A phenylalanine, set in a loop just after a proline, is the only aromatic residue at this site on dephospho-CoA kinase from Armatimonadota. The enzyme catalyzes the last step of coenzyme A synthesis.

Target sequence: MAAQAPKRRIAITGGICEGKSTVCGYLRELGYAVANADEAAREVFEEEPVQRALALALGCEAPVSRQQVRDRLALDPDFRRTLNRITHPRILERLDQLEASFVEVPLLVEACLQGRFDRVWVVTCGPEEQLRRLAQRLGSKAEARRLMATQLPTRAKIPFADAVIRTNRPESDVQAFVAELASREFAGAG

Starting minibinder: SLLERLFKELKKKYPDVNPSFLRKVIKDSVEYLIEIMGLDDEEIIEKVEEIFKNGGFSKDAEEYYD

Co-folded model of the target and the binder:
Amino acid sequence: MAAQAPKRRIAITGGICEGKSTVCGYLRELGYAVANADEAAREVFEEEPVQRALALALGCEAPVSRQQVRDRLALDPDFRRTLNRITHPRILERLDQLEASFVEVPLLVEACLQGRFDRVWVVTCGPEEQLRRLAQRLGSKAEARRLMATQLPTRAKIPFADAVIRTNRPESDVQAFVAELASREFAGAG
Amino acid sequence: SLLERLFKELKKKYPDVNPSFLRKVIKDSVEYLIEIMGLDDEEIIEKVEEIFKNGGFSKDAEEYYD
């Protein structure tokens, strides 16, 4: 049981509204397990040792809410470094324990996590389509631009990609390309 | 300048990458780190080098870069 060879793990990243969930859906339809790093981060936030460290850092009593952290970050952006020091080691441990071949990691490059994975796939629809999709979701182009500016632009993630999946194409073409990429990575197993 | 310092160091690691393209990638990364995260120059240098150290900069990335 404990003597298994390491499995290849592929990170899936990309900007908000660029189609990561669609790509992950295609992988699940093909039978691959896809984990979500944001879900892992949410679970870590609730762990008692993390909660205790957060409460100490905020000067309050546990339990600490996400709203309390957001409020502090709005007043003191430097708190981001403290938050990351408390949470990132546990998130990384949780990610190392994942058994899924694919892990969705929206902030992969921003968190400098690309070296934790054997491959990096960047999902993008291009900045114009991204803005259109996000503006439609939020009801405002101005708000969409501000939200996009809070993340590393997707074009700056592409240099670190082993593959780029473009979702501003017909759905069937995207699905076929995802299937081809996955087959290429796991051909020896299949 | 900060961009020039980073370019000189990263060019050594990626000598086959088009210099103009490398500059664009560095500029995009630095602008995010300054404007959004509020890092000082030394923190930015460390972060950008960490990003490039932990990820494989693809020679073919220019074809995908808008």
């Amino acid at each position: 049981m404990a003597a298994q060879a390491p499995k290849r793990r592929i990170a899936i990243t990309g900007g908000i509204c660029e189609g990561k969930s669609t790509v992950c859906g295609y992988l699940r339809e093909l039978g691959y397990a896809v984990a979500n790093a944001d879900e892992a981060a949410r679970e870590v936030f609730e762990e008692e040792p993390v909660q205790r460290a957060l409460a100490l850092a905020l000067g309050c009593e546990a339990p600490v809410s996400r709203q309390q952290v957001r409020d502090r970050l709005a007043l003191d952006p430097d708190f981001r470094r403290t938050l990351n020091r408390i949470t990132h080691p546990r998130i990384l441990e949780r990610l190392d324990q994942l058994e899924a071949s694919f892990v969705e990691v929206p902030l992969l490059v921003e968190a400098c996590l690309q070296g934790r994975f054997d491959r990096v796939w960047v999902v993008t629809c291009g900045p114009e389509e991204q803005l259109r999709r996000l503006a439609q979701r939020l009801g405002s182009k101005a708000e969409a631009r501000r939200l996009m500016a809070t993340q590393l632009p997707t074009r700056a993630k592409i240099p670190f990609a082993d593959a780029v999946i473009r979702t501003n194409r017909p759905e069937s073409d995207v699905q076929a390309f995802v299937a081809e990429l996955a087959s290429r990575e796991f051909a020896g197993a299949g | 300048s900060l961009l020039e310092r980073l370019f000189k160091e990263l060019k050594k690691k990626y000598p086959d990458v088009n210099p103009s393209f490398l500059r664009k990638v560095i500029k995009d990364s630095v602008e995010y780190l300054i404007e959004i995260m509020g890092l000082d120059d030394e923190e930015i240098i460390e972060k950008v080098e960490e990003i490039f150290k932990n990820g494989g900069f693809s020679k073919d990335a220019e074809e995908y870069y808008d």

Every statement about binding here rests on computed structures and outcomes, with no experiment behind it. The 66-residue binder begins without a reliable pose on the target, and it serves as the current lead until a design improves on it. All swaps are in the binder; residues numbered above 66 belong to the target.

## Design 1

What happens when F21E+Y65E replaces two aromatic residues with glutamates?

Result: The pair is predicted to be damaging. The swaps sit in helices 2 and 4, but neither version docks convincingly, so contacts cannot explain the decline.

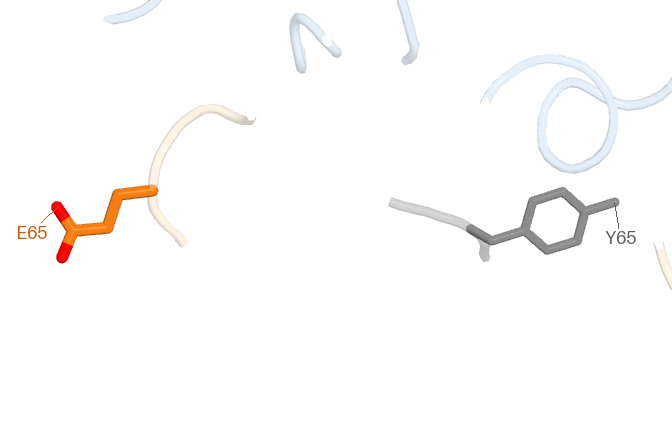
Y65E is shown with the old binder laid onto the new pose, old side chain gray and new orange; target residues, blue in close-ups, are too distant to draw here. Each close-up shows one of several predicted models, with close polar atoms joined by dashes; only those that persist from model to model count as bonds in the text.

## Design 2

Does L39M, in a binder loop, make a difference?

Result: The swap is predicted to be tolerated, with no real change. One greasy side chain replaces another, and the pose stays uncertain. The starting binder remains the current lead.

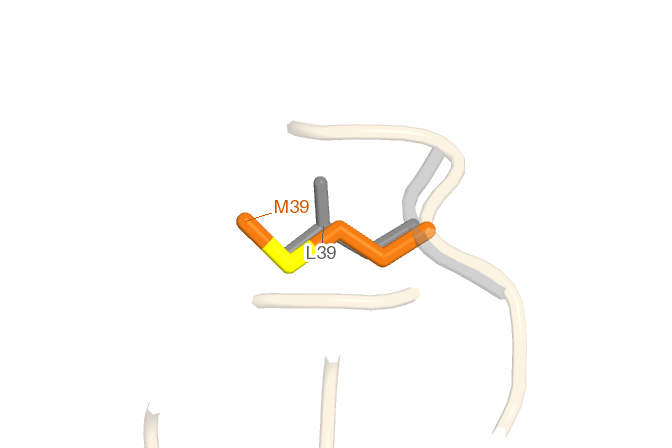
L39M appears with the old binder laid onto the new pose and no target residue nearby.

## Design 3

How does S29I+G55M fare, adding nonpolar bulk to helix 2 and a loop?

Result: It is predicted to be strongly advantageous and becomes the current lead. A credible pose emerges, with I29 against target L152 and F160, and M55 against Q114 and F160. Covering the phenylalanine with hydrophobic side chains plausibly anchors the binder, though neither swap can be credited alone.

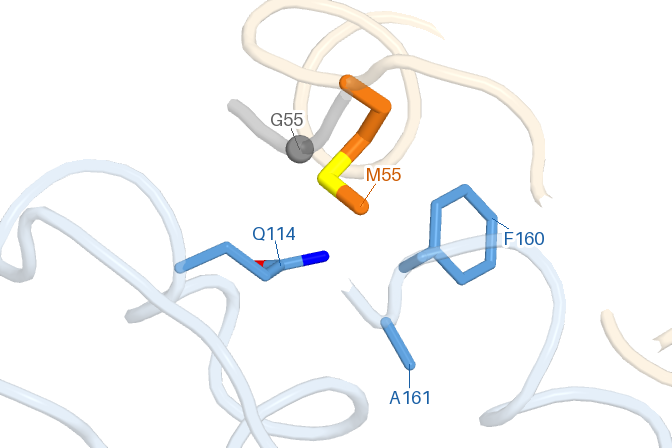
G55M is shown with target Q114, F160 and A161.

## Design 4

What does A61F do in helix 4?

Result: The prediction is that it is damaging. A61 nestles against target I158 and P159. The ring keeps I158 and reaches A161 and V164, but gives up P159. A small side chain may let this helix sit more snugly.

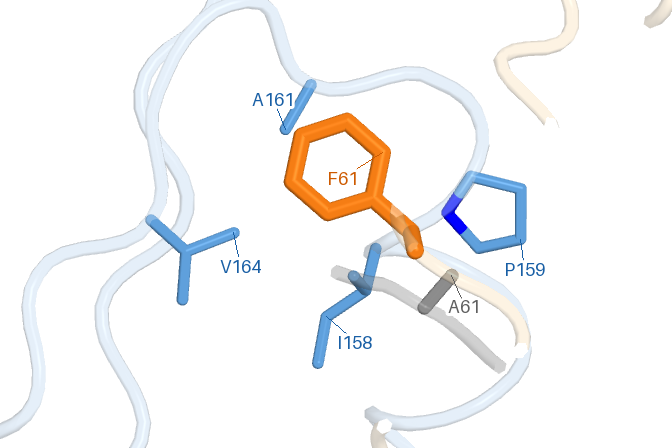
A61F appears beside target I158, P159, A161 and V164.

## Design 5

What follows when E50S+A61E removes one glutamate and adds another?

Result: Together they are predicted to be severely damaging. In helix 3, S50 only grazes target C112, where E50 rested. E61 loses its footing on I158 and P159. Binder V25 gains contact with target A156, but E63 and Y64 lose their bonds to R166. A larger, charged residue probably suits the nonpolar spot at 61 poorly, although E50S may share the blame.

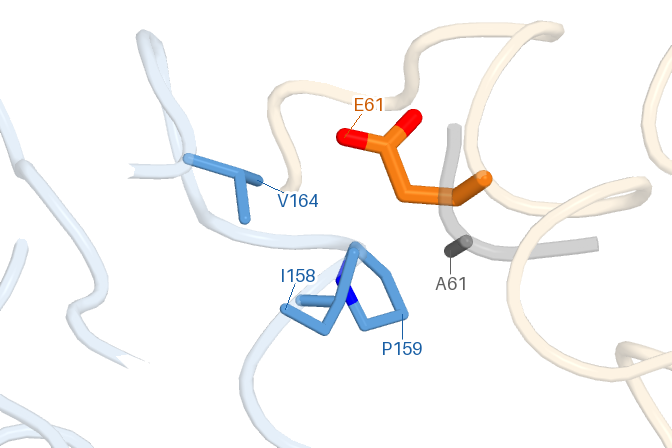
A61E is drawn with target I158, P159 and V164.

## Design 6

Does shortening an acid in helix 4, through E63D, matter?

Result: This swap is predicted to be neutral and is not kept. The salt bridge to target R166 disappears, as does binder F21's contact with P159. That bridge therefore seems dispensable.

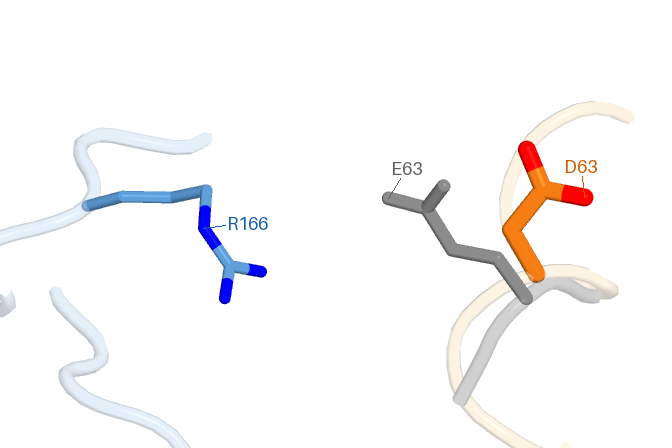
E63D is shown with target R166.

## Design 7

How does E63W compare with the current lead?

Result: Tryptophan here is predicted to be damaging. It gives up the R166 salt bridge and finds no lasting contact. Since aspartate loses the same bridge harmlessly, the cost may come from added bulk or the missing negative charge.

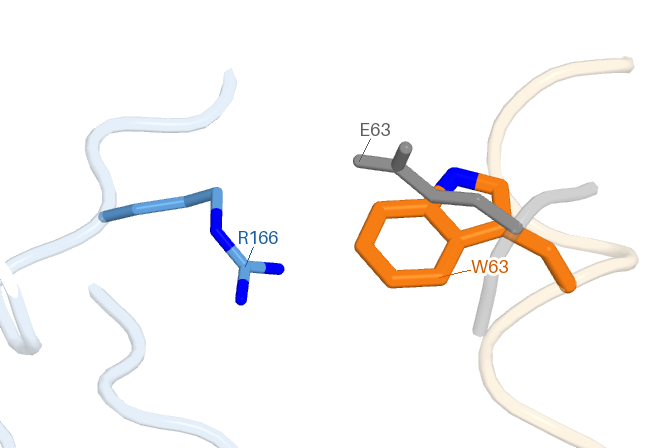
E63W is shown with target R166.

## Design 8

What comes of Y32K+E50I, in helices 2 and 3?

Result: The combination is predicted to be highly damaging. Y32 lies against target E110, Q151 and L152. Lysine keeps the last two and hydrogen-bonds to the A149 backbone, while I50 still meets C112. Losing the broad aromatic face may outweigh the new bond, but the two swaps' effects cannot be separated.

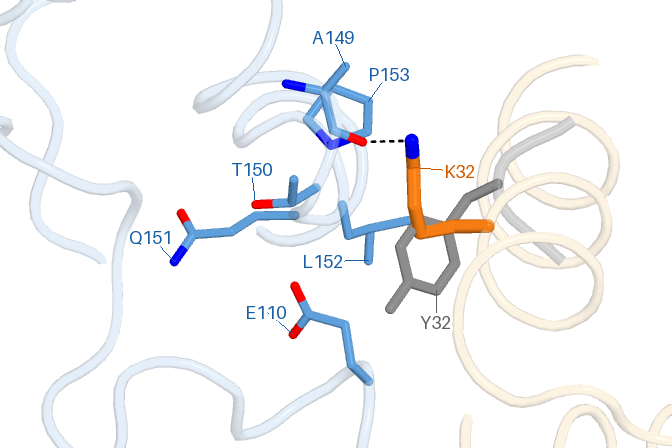
Y32K appears among target E110, A149, Q151 and L152.

## Design 9

How does the binder respond to F52V+E63D?

Result: A severely damaging effect is predicted. F52, in helix 3, presses against target F160, which valine scarcely reaches. D63 again lacks the R166 bridge. Because E63D alone is neutral, the likely cause is the lost contact between the two aromatic rings.

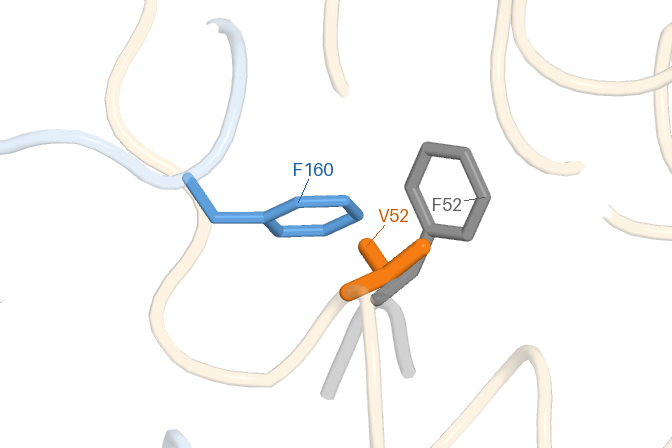
F52V is drawn with target F160.

## Design 10

What if D28I+E63Q removes two negative charges?

Result: This is predicted to be strongly damaging. D28, in helix 2, touches target P153 and A156 and forms a salt bridge with R155. Isoleucine touches all three but cannot pair with the charge. Q63 loses R166, while binder Y65 gains a hydrogen bond to the R155 backbone. The D28 bridge may be important, though it is never removed alone.

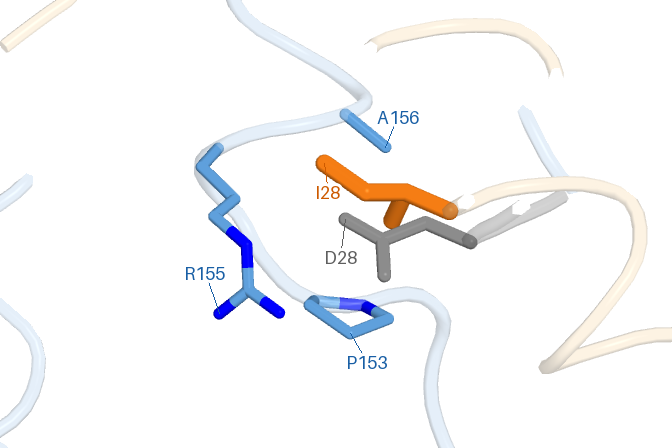
D28I appears with target P153, R155 and A156.

## Design 11

Where does I29T+Y64F leave the binder?

Result: These swaps are predicted to be very damaging. T29 loses target F160 and only brushes L152, and neighboring D28 slips off A156. In helix 4, F64 retains T124, R155 and I158 but lacks the hydroxyl that bonded to R166. Thinner hydrophobic cover at 29 is a plausible cause, although either swap could contribute.

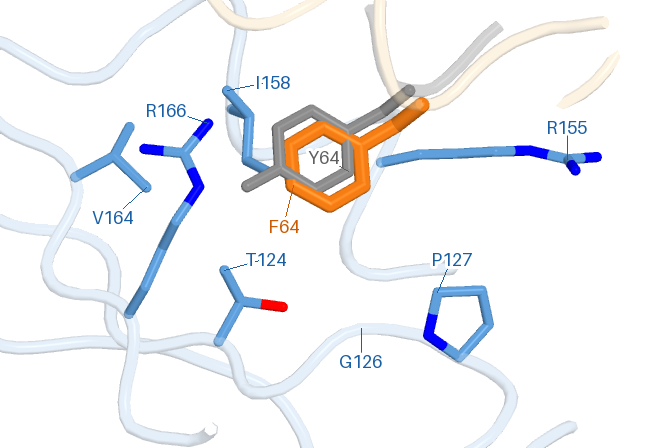
Y64F is shown among target T124, R155, I158 and R166.

## Design 12

What is the effect of F57N, which makes a loop residue polar?

Result: It is predicted to be advantageous and joins the current lead. F57 leans on target P159, whereas asparagine lightly skims I158, P159, A161 and D162. Binder D60 gains contact with V164. The smaller residue may let the loop settle better, since its own faint contacts hardly explain the gain.

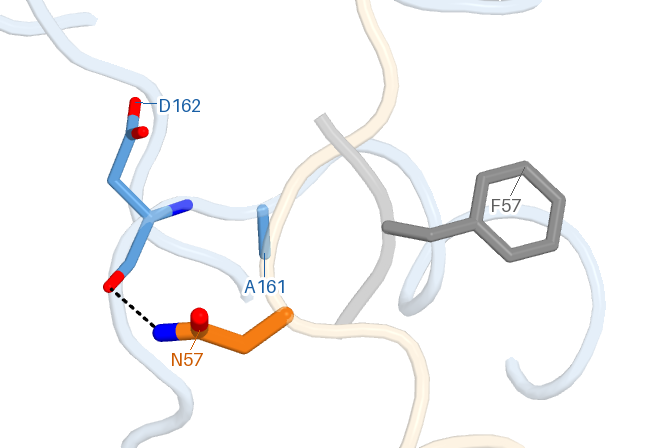
F57N appears near target A161 and D162, with the old binder laid onto the new pose.

## Design 13

How does I36V+I51R, replacing isoleucines in helices 2 and 3, turn out?

Result: The pair is predicted to be severely damaging. V36 preserves the contact with target T150. R51 keeps C112 and its own backbone's bond to Q114, and adds hydrogen bonds to the V109 and E110 backbones, but abandons F160. Binder D60 also loses V164. New polar bonds seem a poor substitute for hydrophobic contact with F160.

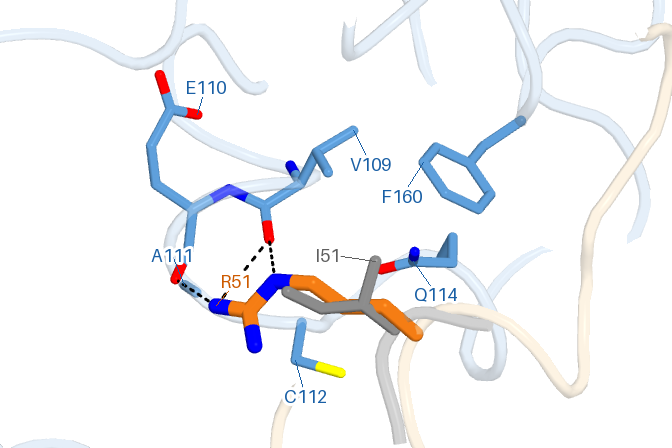
I51R is drawn with target V109, E110, C112, Q114 and F160.

## Design 14

What do two positive side chains, from I51R+D60K, bring?

Result: They are predicted to be highly damaging. In the current lead, I51 meets target C112 and F160, while loop residue D60 touches V164 and pairs with R166. The variant has no dependable pose. Lysine might repel R166, compounding the trouble suspected at 51.

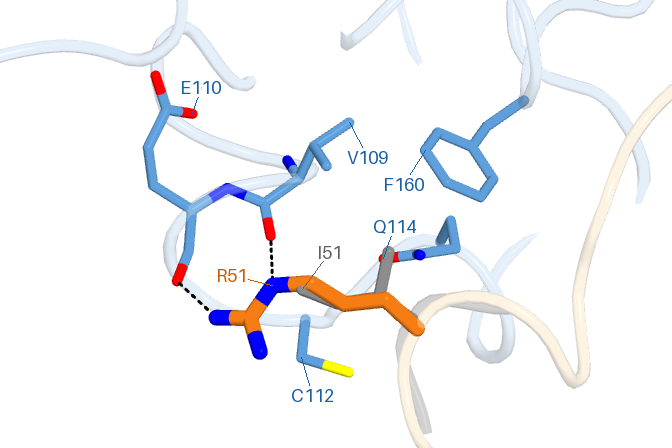
I51R appears beside target V109, E110, C112, Q114 and F160.

## Design 15

How does V25D+M55I play out?

Result: Strongly damaging is the prediction. V25, in helix 2, rests on target P159, and M55 now spans P159 and F160. After the swaps, the binder cannot be placed reliably. A charge beside proline or a shorter, branched residue at 55 could each spoil this nonpolar fit.

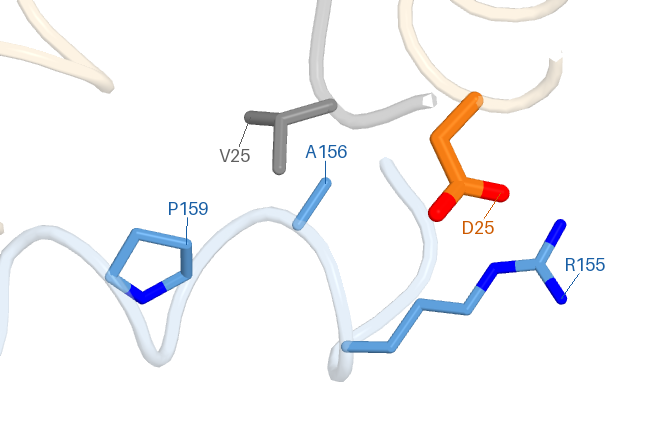
V25D is shown with target R155, A156 and P159, the variant laid onto the earlier design's pose.

## Design 16

What does I36V do by itself?

Result: It is predicted to be tolerated, without gain, and is not kept. Contact with target T150 persists, binder K47 gains a hydrogen bond to the E110 backbone, and D60 loses V164. This points to I51R as the main problem in design 13.

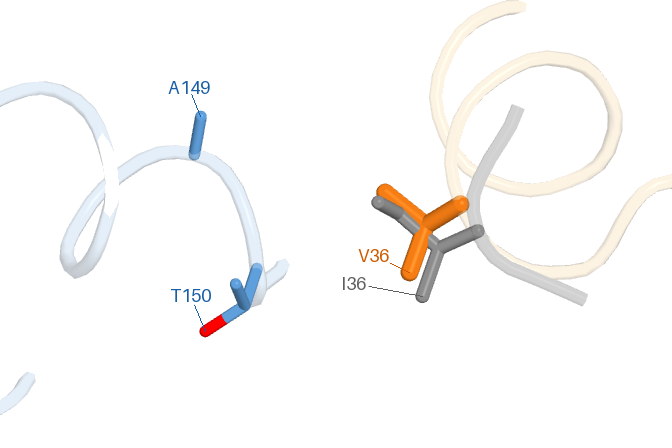
I36V appears with target A149 and T150.

## Design 17

What happens with N54Y+Y64F, in a loop and helix 4?

Result: The pair is predicted to be advantageous, and both swaps are kept. Where N54 only grazes target F160, Y54 lies against Q114 and G115. F64 keeps R155 and I158 and trades P127 for T124, V164 and R166. Binder S58 gains a backbone-to-backbone hydrogen bond with A161, while D60 loses V164. Broader packing may explain the gain, but neither swap is isolated. The outcome also casts more suspicion on I29T in design 11.

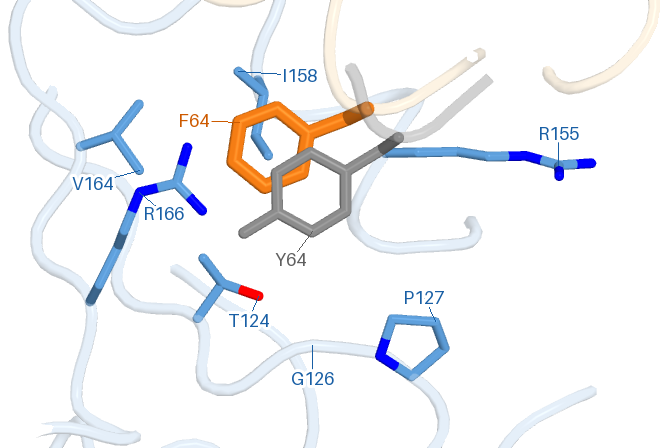
Y64F is drawn among target T124, P127, R155, I158, V164 and R166.

## What the target wants

The best design overall carries S29I+N54Y+G55M+F57N+Y64F. It has a well-defined modelled interface and is predicted to bind far better than the start.

Final sequence: SLLERLFKELKKKYPDVNPSFLRKVIKDIVEYLIEIMGLDDEEIIEKVEEIFKYMGNSKDAEEFYD

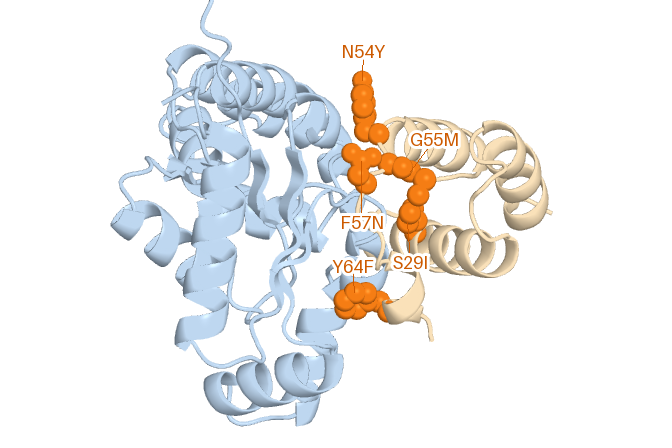
The final complex shows the target in pale blue and the binder in pale orange, with side chains changed from the start as orange spheres.

The predictions chiefly favor hydrophobic cover over target L152, P159 and F160. Binder I29, I51, F52 and M55 surround F160, while F21 and V25 rest on P159. Designs that shrink these residues or make them polar fare poorly, though the evidence comes from paired swaps.

Around that core, the favored design has aromatic rings at 32, 54 and 64, a small residue at 61, and acids at 28 and 63 facing target R155 and R166. At 57, asparagine is preferred to phenylalanine, in a loop whose backbone hydrogen-bonds to target P159, A161 and D162. Conservative swaps at 36 and 63 appear acceptable.

The predictions argue against bulky rings at 61 or 63, charges on the nonpolar patch, and giving up contact with F160 for extra hydrogen bonds.